An isoleucine on one of the helices of HPr, a phosphocarrier protein from Bacillota, offered a branched, nonpolar side chain to both chains of an antibody Fv. The effects described here were all calculated from the interfaces of predicted structures, and none was measured.

Target sequence: MHTVRLESRYGAADGLTPPIAAKIAECASKYKAHLSIVAGGRMTQIESLISVLSMDLRRGLPLTIVAEGPDAEAAAEDMRKLIEG

Starting Fv: VH: DVQLQESGPSLVKPSQTLSLTCSVTGDSVSRGNWSWIRKFPGNRLEYMGFVTNKGNTGYNPSLKSRISITRDTSKNQYYLDLNSVTTEDTATYYCANGALVYWGQGTLVTVSA VL: DIVLTQSPATLSVTPGNSVSLSCRASQSIGKSLHWYQQKSHESPRLLIKYIKFLMSGIPSRFSGSGSGTDFTLSINSVETEDFGMYFCQQSYQLPFTFGGGTKLEIK

Computed backbone of the complex, before any changes:
């Protein structure tokens, strides 16, 4: 199975808002790949608005985007653009 | 495969606390996010709240200080406590994961004197 | 709270015919709209996530469409196993909310 890891940082100036969290969850839903975020030593799969909010994403937070699946590169790149703002 | 099952009393008296347990198999409560939902007579569904993989909670404002969702990761369970119940809390209660993909079978709780 | 209004409340249909169920949101919710089926004495079953993406095992006669505030669940050639309640649900903001439901019943 294809796995992609991209280093990134959370870019939104005002931190995580519900509209941004919804867009992150929507983005993940477009791909067959399973998308996860690694931050603070914890890996969280992006399953829902709640899973995104649970990550406590704040401006400048370093993170790794992990995508596993046939479209993993497209998924990871799309997610990185969204995460970085 | 993730499976969830509700357990607890089927009858609770007014003013008491409704306490339910959700037992989870196929996943770790400590890694996931978990929800409680209820369905009233007349088919109205209400999202009650959640507990996250870090143990943080969020509650429907309609339930305010009456609701508490907790977990015991050593037993792989999470819990609902609803205080000061009235007959209007009679409903079928469901546990579910945070994405609302996996649901328990539901348990009917009747609040009656 | 975001109110989801489903119409009609009841749909009576002869098996083999097609139907459309409506869900309207009180504010824009983007694409964060999901559809559930619930049969008597069962838990809700997620059919479609994010407007149009069918869950694994859901027959292709089910489809979803819409955006923003207006959403539709369509069932092409209804089968007897399709009768039951249908709910829309939004995941745009907390608390999550559900529509009041549409009962699909045999005519």
């Amino acid at each position: 199975m294809h796995t992609v890891r991209l280093e990134s940082r959370y870019g939104a100036a005002d931190g995580l808002t519900p509209p941004i969290a919804a867009k992150i969850a929507e983005c993940a839903s477009k791909y067959k790949a399973h998308l996860s975020i690694v931050a603070g030593g914890r890996m969280t799969q992006i399953e829902s608005l709640i899973s995104v909010l649970s990550m406590d994403l704040r401006r400048g937070l370093p993170l790794t985007i992990v995508a596993e699946g046939p479209d993993a590169e497209a998924a990871a790149e799309d997610m990185r653009k969204l995460i970085e703002g | 495969d993730v499976q969830l099952q509700e357990s607890g009393p089927s009858l609770v008296k007014p003013s008491q606390t409704l306490s339910l347990t959700c037992s989870v198999t196929g996943d770790s409560v400590s890694r996931g996010n978990w929800s409680w939902i209820r369905k009233f007579p007349g088919n109205r569904l209400e999202y009650m709240g959640f507990v996250t993989n870090k143990g943080n909670t969020g509650y429907n404002p309609s339930l305010k200080s009456r609701i508490s969702i907790t977990r015991d990761t050593s037993k792989n369970q999470y819990y609902l406590d609803l205080n000061s119940v009235t007959t209007e809390d009679t409903a079928t209660y469901y546990c579910a994961n945070g994405a609302l993909v996996y649901w328990g079978q539901g348990t009917l709780v009747t609040v009656s004197a | 709270d975001i109110v989801l209004t489903q119409s009609p409340a009841t749909l009576s249909v002869t098996p083999g015919n097609s139907v459309s169920l409506s869900c309207r949101a009180s504010q824009s919710i983007g694409k964060s709209l999901h559809w559930y089926q619930q049969k008597s004495h069962e838990s809700p079953r997620l059919l479609i996530k994010y407007i149009k993406f069918l869950m694994s095992g859901i027959p292709s006669r089910f489809s979803g469409s819409g955006s923003g505030t207006d959403f539709t669940l369509s069932i092409n050639s209804v089968e007897t196993e399709d009768f039951g309640m249908y709910f829309c649900q939004q995941s745009y903001q907390l608390p999550f909310t559900f529509g009041g439901g549409t009962k699909l019943e045999i005519k």

Binder residues are marked HC (heavy chain) or LC (light chain) and numbered sequentially along each chain. The target's isoleucine, I50, lay against HC N33, HC F50 and LC F96, the last of which also met target L49. HC T52 rested on target S54, HC K54 on R42 and HC A99 on E47. Along another target helix, LC Y92 covered P19 and A22, LC Y50 spanned A25, E26 and S29, and LC K31 met E26.

The first round made HC N53D/LC L94Q, which rendered the binder far less sticky in the prediction. HC N53 had grazed target T44 and S54, and LC L94 had skimmed target L49, I50 and L53. The variant could not be placed with confidence. A polar amide may have suited that nonpolar patch poorly, but its effect could not be separated from that of the new charge.

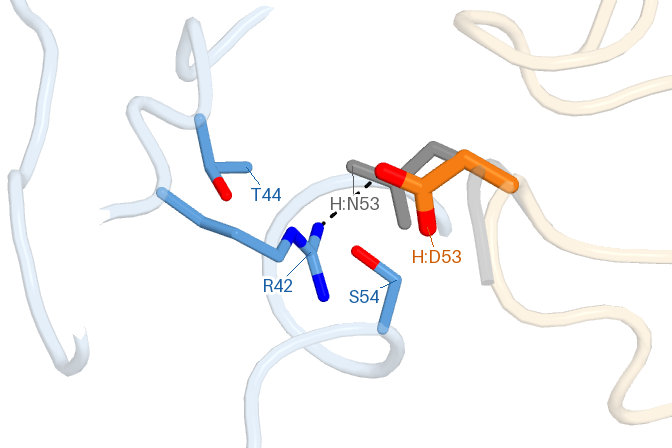
HC N53D near target R42, T44 and S54, with the old side chain gray, the new one orange and target residues blue. Only one of the repeated predictions is pictured each time, with dashes for its possible hydrogen bonds; the text goes by what most predictions agree on, which may be fewer bonds.

With HC G98R/LC K31F, the modelled grip on the target loosened greatly. HC G98 had lain just within reach of target S48 and I50, while LC K31 had leaned on target E26 and hydrogen-bonded to it through its backbone. Again no reliable pose emerged. Crowding by arginine and the loss of a positive charge beside the glutamate were both plausible causes.

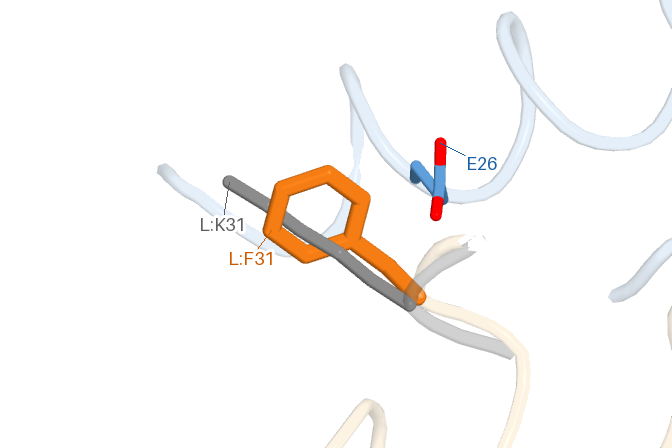
LC K31F beside target E26, with the variant laid onto the earlier design's pose.

The HC S30V variant was predicted to bind about as strongly as the starting design, which was retained. Neither serine nor valine at this CDR-H1 position made lasting contact with the target.

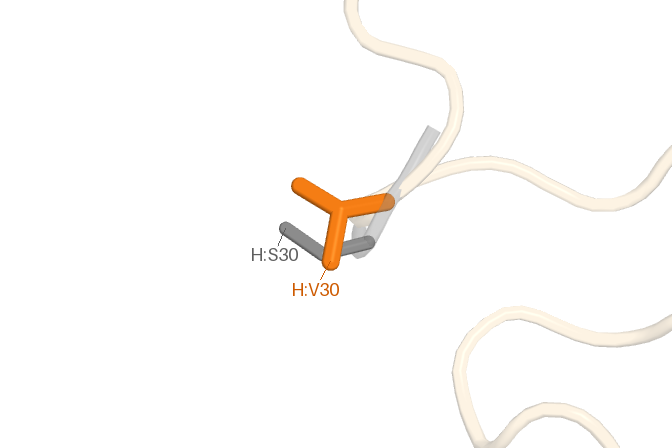
HC S30V, with no target residue close enough to be drawn.

Next came HC N33L/LC Y92R, and computed affinity worsened sharply. HC N33 had rested on target I50, and the LC Y92 ring on target P19 and A22. The variant's pose was too uncertain to read. A charged side chain seemed a poor partner for proline and alanine, although the leucine could also have been responsible.

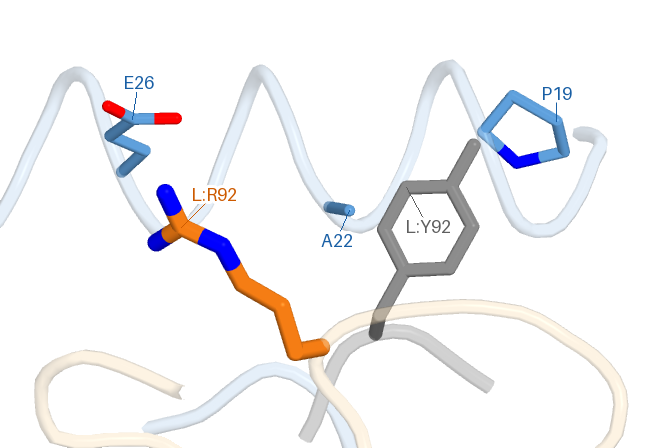
LC Y92R near target P19, A22 and E26.

HC S30A left the modelled binder about as sticky as before and was not kept. Like serine and valine, alanine found no steady partner, suggesting that this position lay outside the working interface.

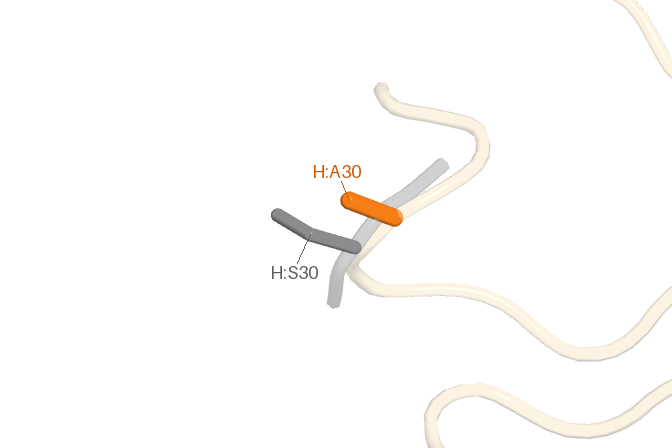
HC S30A, with no target residue near enough to show.

The predicted grip of the HC K54Q/LC G30S variant tightened, and it became the best design so far. In CDR-H2, glutamine preserved the lysine's contact with target R42 and its hydrogen bond to the backbone of target S54, without placing a positive charge beside the arginine. In CDR-L1, glycine had only brushed target E26, whereas serine hydrogen-bonded to it. Either edit, or both, could have supplied the gain.

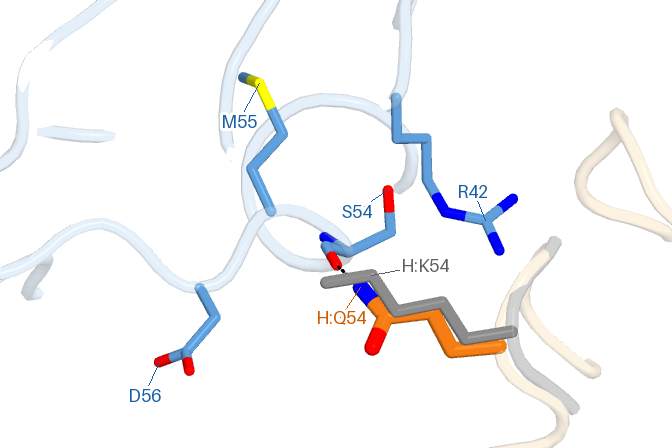
HC K54Q among target R42, S54, M55 and D56.

Adding HC N33T/HC N53L gave a variant expected to bind far less strongly than that design. Threonine still lay against target I50. Leucine only grazed target S54, where HC N53 had also skimmed R42 and T44, and neighboring HC Q54 lost its bond to the S54 backbone. The pair may have shifted CDR-H2.

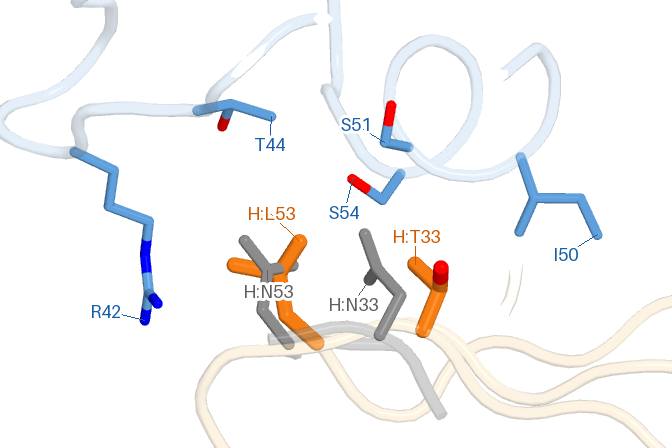
HC N33T/HC N53L with target R42, T44, I50, S51 and S54.

The following round introduced LC F96L. Predicted affinity improved greatly, and the edit was carried forward. Phenylalanine had pressed on target L49 and I50, while leucine touched them only lightly. Elsewhere in CDR-L3, however, LC L94 settled onto target L49 and LC Y92 firmed up against target P19. A smaller nonpolar side chain apparently let the rest of the loop seat better.

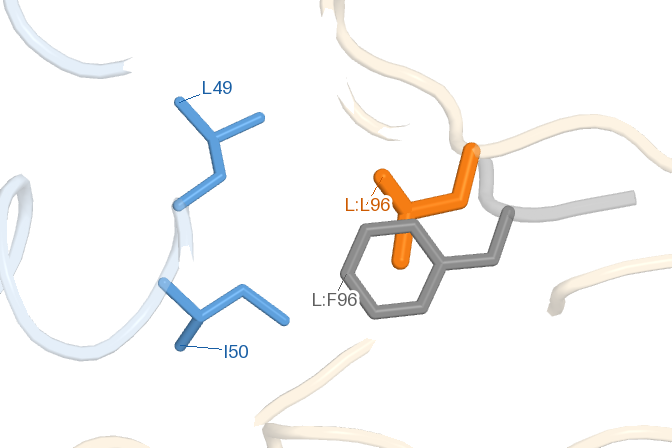
LC F96L beside target L49 and I50.

LC S30D made the binder less sticky in the model than the best design so far. The serine's hydrogen bond to target E26 disappeared, and aspartate held no steady contact. A carboxylate cannot ordinarily donate that bond and would probably be repelled by the glutamate.

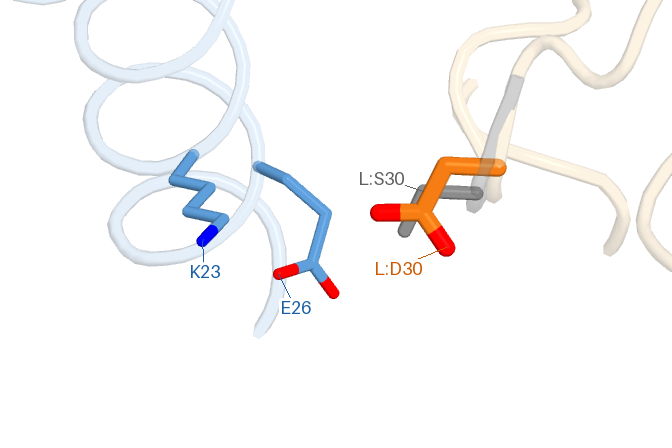
LC S30D near target K23 and E26.

With LC L96R, the computed grip loosened. Arginine lay more closely on target L49 and I50 than leucine had, while LC S91 gained contact with target L49 and LC L94 with target P18. The cost of confining a charge against nonpolar side chains may have outweighed the added contact.

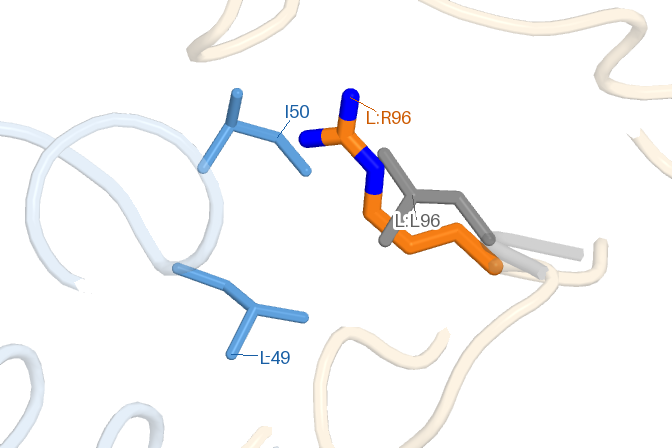
LC L96R next to target L49 and I50.

The LC L94Y variant was predicted to bind much less strongly. Leucine had nestled against target L49 and L53. Tyrosine met target I50 instead, and LC Y92 lost its hold on target P19. The larger ring seemed to trade away a good aliphatic fit and disturb the loop around it.

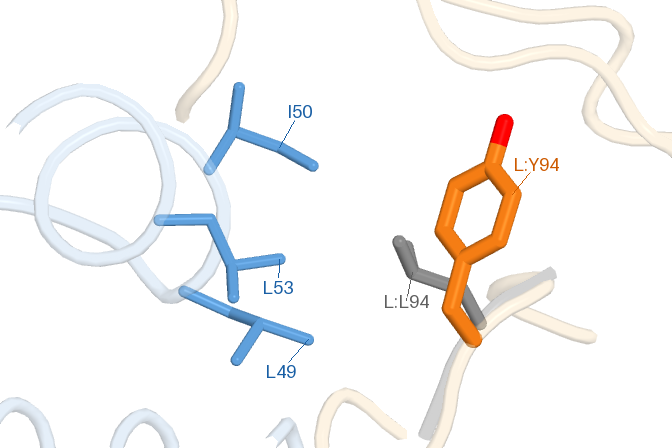
LC L94Y with target L49, I50 and L53.

Another round tried LC Y50I, and modelled affinity worsened. The CDR-L2 tyrosine had stretched across target A25, E26 and S29, but isoleucine reached only E26 and S29. Hydrogen bonds to target E26 formed from the LC K31 backbone and from LC S32, yet evidently did not make up for the ring's broad coverage of the helix.

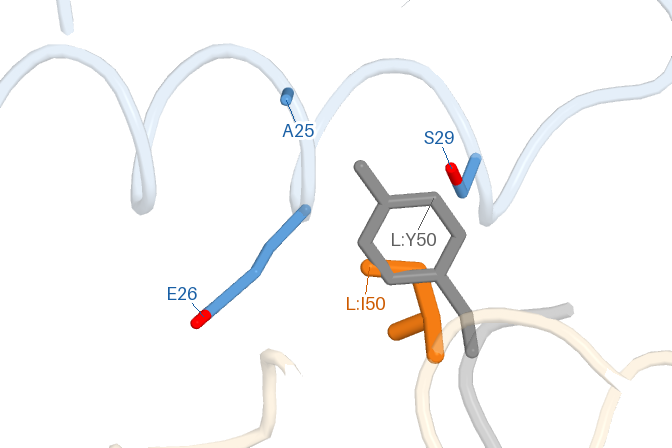
LC Y50I against target A25, E26 and S29.

HC G98P rendered the binder much less sticky in the calculation. Glycine in CDR-H3 had barely reached target S48 and I50. Proline pressed on I50, and HC Y47 now did too. These added contacts did not explain the loss. Proline may have crowded the site or denied the short loop a backbone shape open to glycine.

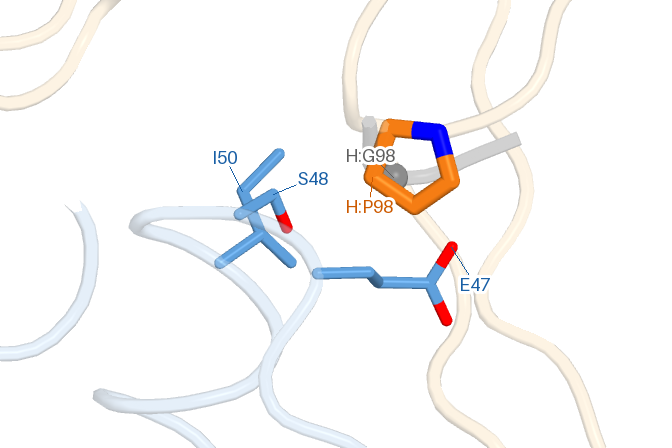
HC G98P near target E47, S48 and I50.

The predicted grip of the LC I29V variant tightened, making it the best design so far. Isoleucine had made no steady target contact, and valine merely brushed target E26. Its neighbors changed more: the backbone of LC K31, and both the backbone and side chain of LC S32, gained hydrogen bonds to E26. Removing one carbon probably let CDR-L1 settle around the carboxylate.

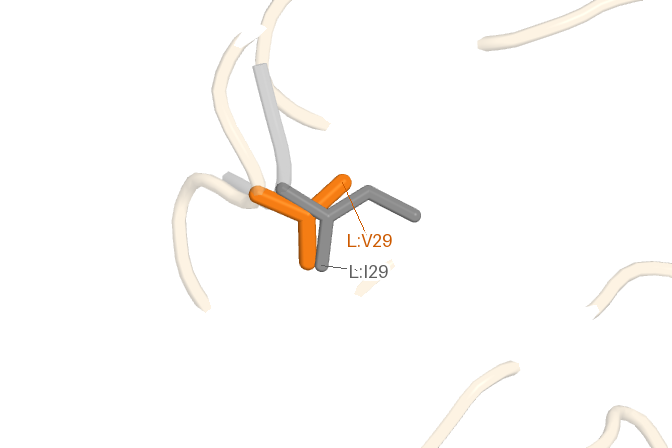
LC I29V, with no target residue within drawing range.

Built on that design, the LC Y92M variant was expected to bind far less strongly. Methionine kept the tyrosine's contact with target P19 but not with A22, and the bonds from LC K31 and LC S32 to target E26 were lost. HC Q54 did gain a hydrogen bond to target R42. The ring may have both covered the helix and braced CDR-L1 against it.

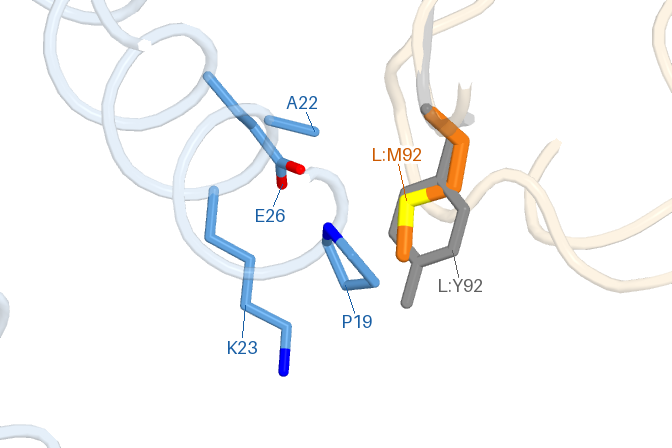
LC Y92M near target P19, A22, K23 and E26.

LC Y92L followed, and computed affinity worsened markedly. Leucine gave up the tyrosine's contact with target P19 and only skimmed A22 and L49. LC Q93 and LC L94 came away from target P18, and LC L94 from target L53 as well. Taken with methionine, this suggested that the position needed the breadth of a ring and not just a nonpolar side chain.

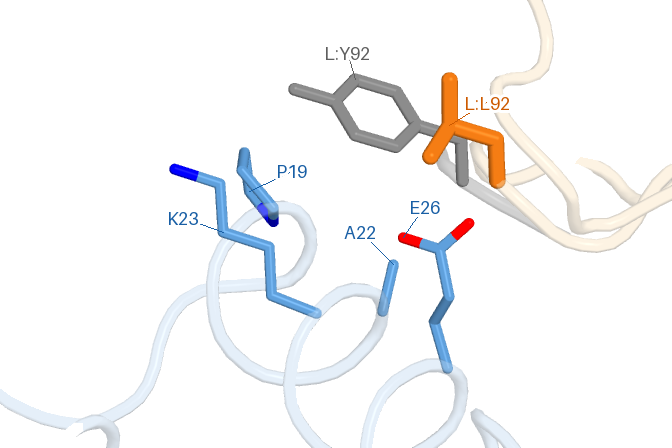
LC Y92L with target P19, A22, K23 and E26.

LC L96W left the modelled binder far less sticky. Tryptophan bore on target L49 and I50, which leucine had only grazed, while LC Q93 lost target P18 and LC L94 lost P18 and L53. Phenylalanine, arginine and tryptophan had each made more direct contact than leucine and each fared worse, consistent with bulk here hindering the loop's fit.

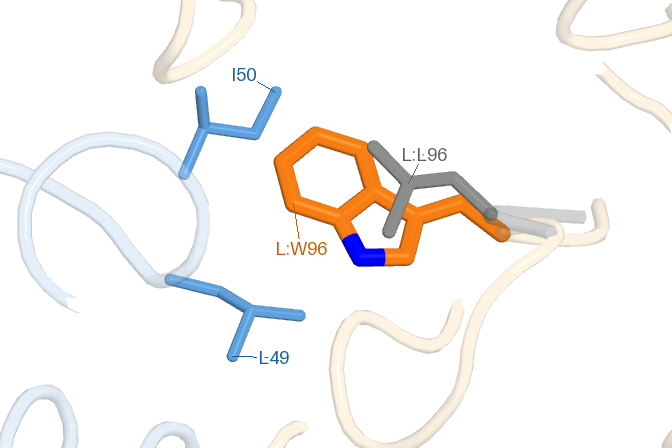
LC L96W against target L49 and I50.

With LC K31R/LC S91L, the predicted grip loosened. Arginine retained the lysine's interactions with target E26 and added a hydrogen bond to target S29. Leucine, like serine, only skimmed target A22 and L49, and LC Q93 slipped off target P18. The extra bulk in CDR-L3 may have been costly, but neither edit was tested alone.

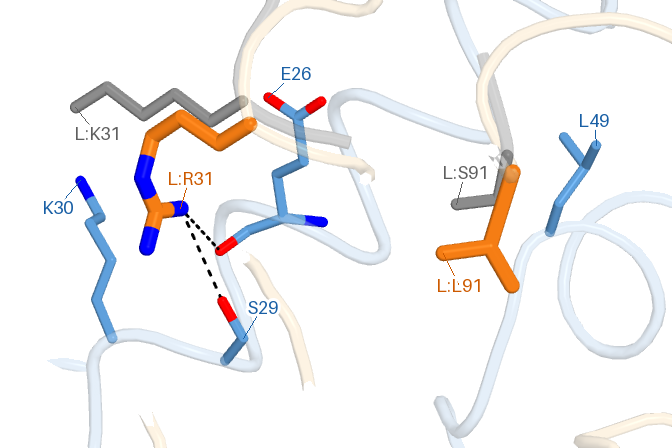
LC K31R/LC S91L with target E26, S29, K30 and L49.

The best design overall carried HC K54Q/LC I29V/LC G30S/LC F96L. Its interface was modelled with confidence, and it was predicted to bind far more strongly than the starting Fv.

Final design: VH: DVQLQESGPSLVKPSQTLSLTCSVTGDSVSRGNWSWIRKFPGNRLEYMGFVTNQGNTGYNPSLKSRISITRDTSKNQYYLDLNSVTTEDTATYYCANGALVYWGQGTLVTVSA VL: DIVLTQSPATLSVTPGNSVSLSCRASQSVSKSLHWYQQKSHESPRLLIKYIKFLMSGIPSRFSGSGSGTDFTLSINSVETEDFGMYFCQQSYQLPLTFGGGTKLEIK

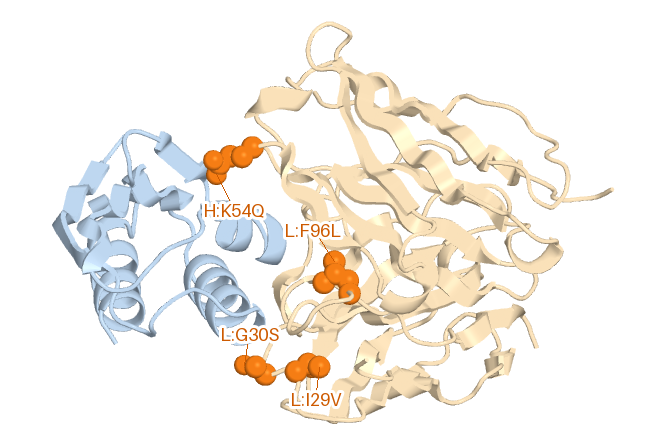
The whole final complex, with the target pale blue, the binder pale orange and side chains that differ from the start as orange spheres.

On the nonpolar side of this site, the predictions favored a close fit without excess bulk. Leucine at LC 94 met target P18, L49 and L53, helped by a modest leucine at LC 96, while HC N33 and HC F50 held target I50. Tyrosine was preferred at LC 92, over target P19 and A22, and at LC 50, over target A25, E26 and S29. Target E26 was best served by hydrogen-bond donors from LC S30, the LC K31 backbone and LC S32, supported by valine at LC 29. HC T52 rested on target S54, and neutral HC Q54 appeared to suit target R42 and the S54 backbone, though it was introduced only alongside LC S30.

The predictions argued against an acid at LC 30, aliphatic replacements for those tyrosines, large rings at LC 94 or 96, arginine at LC 96 and proline at HC 98. Added contact at one position was a poor guide unless the surrounding loops also stayed seated.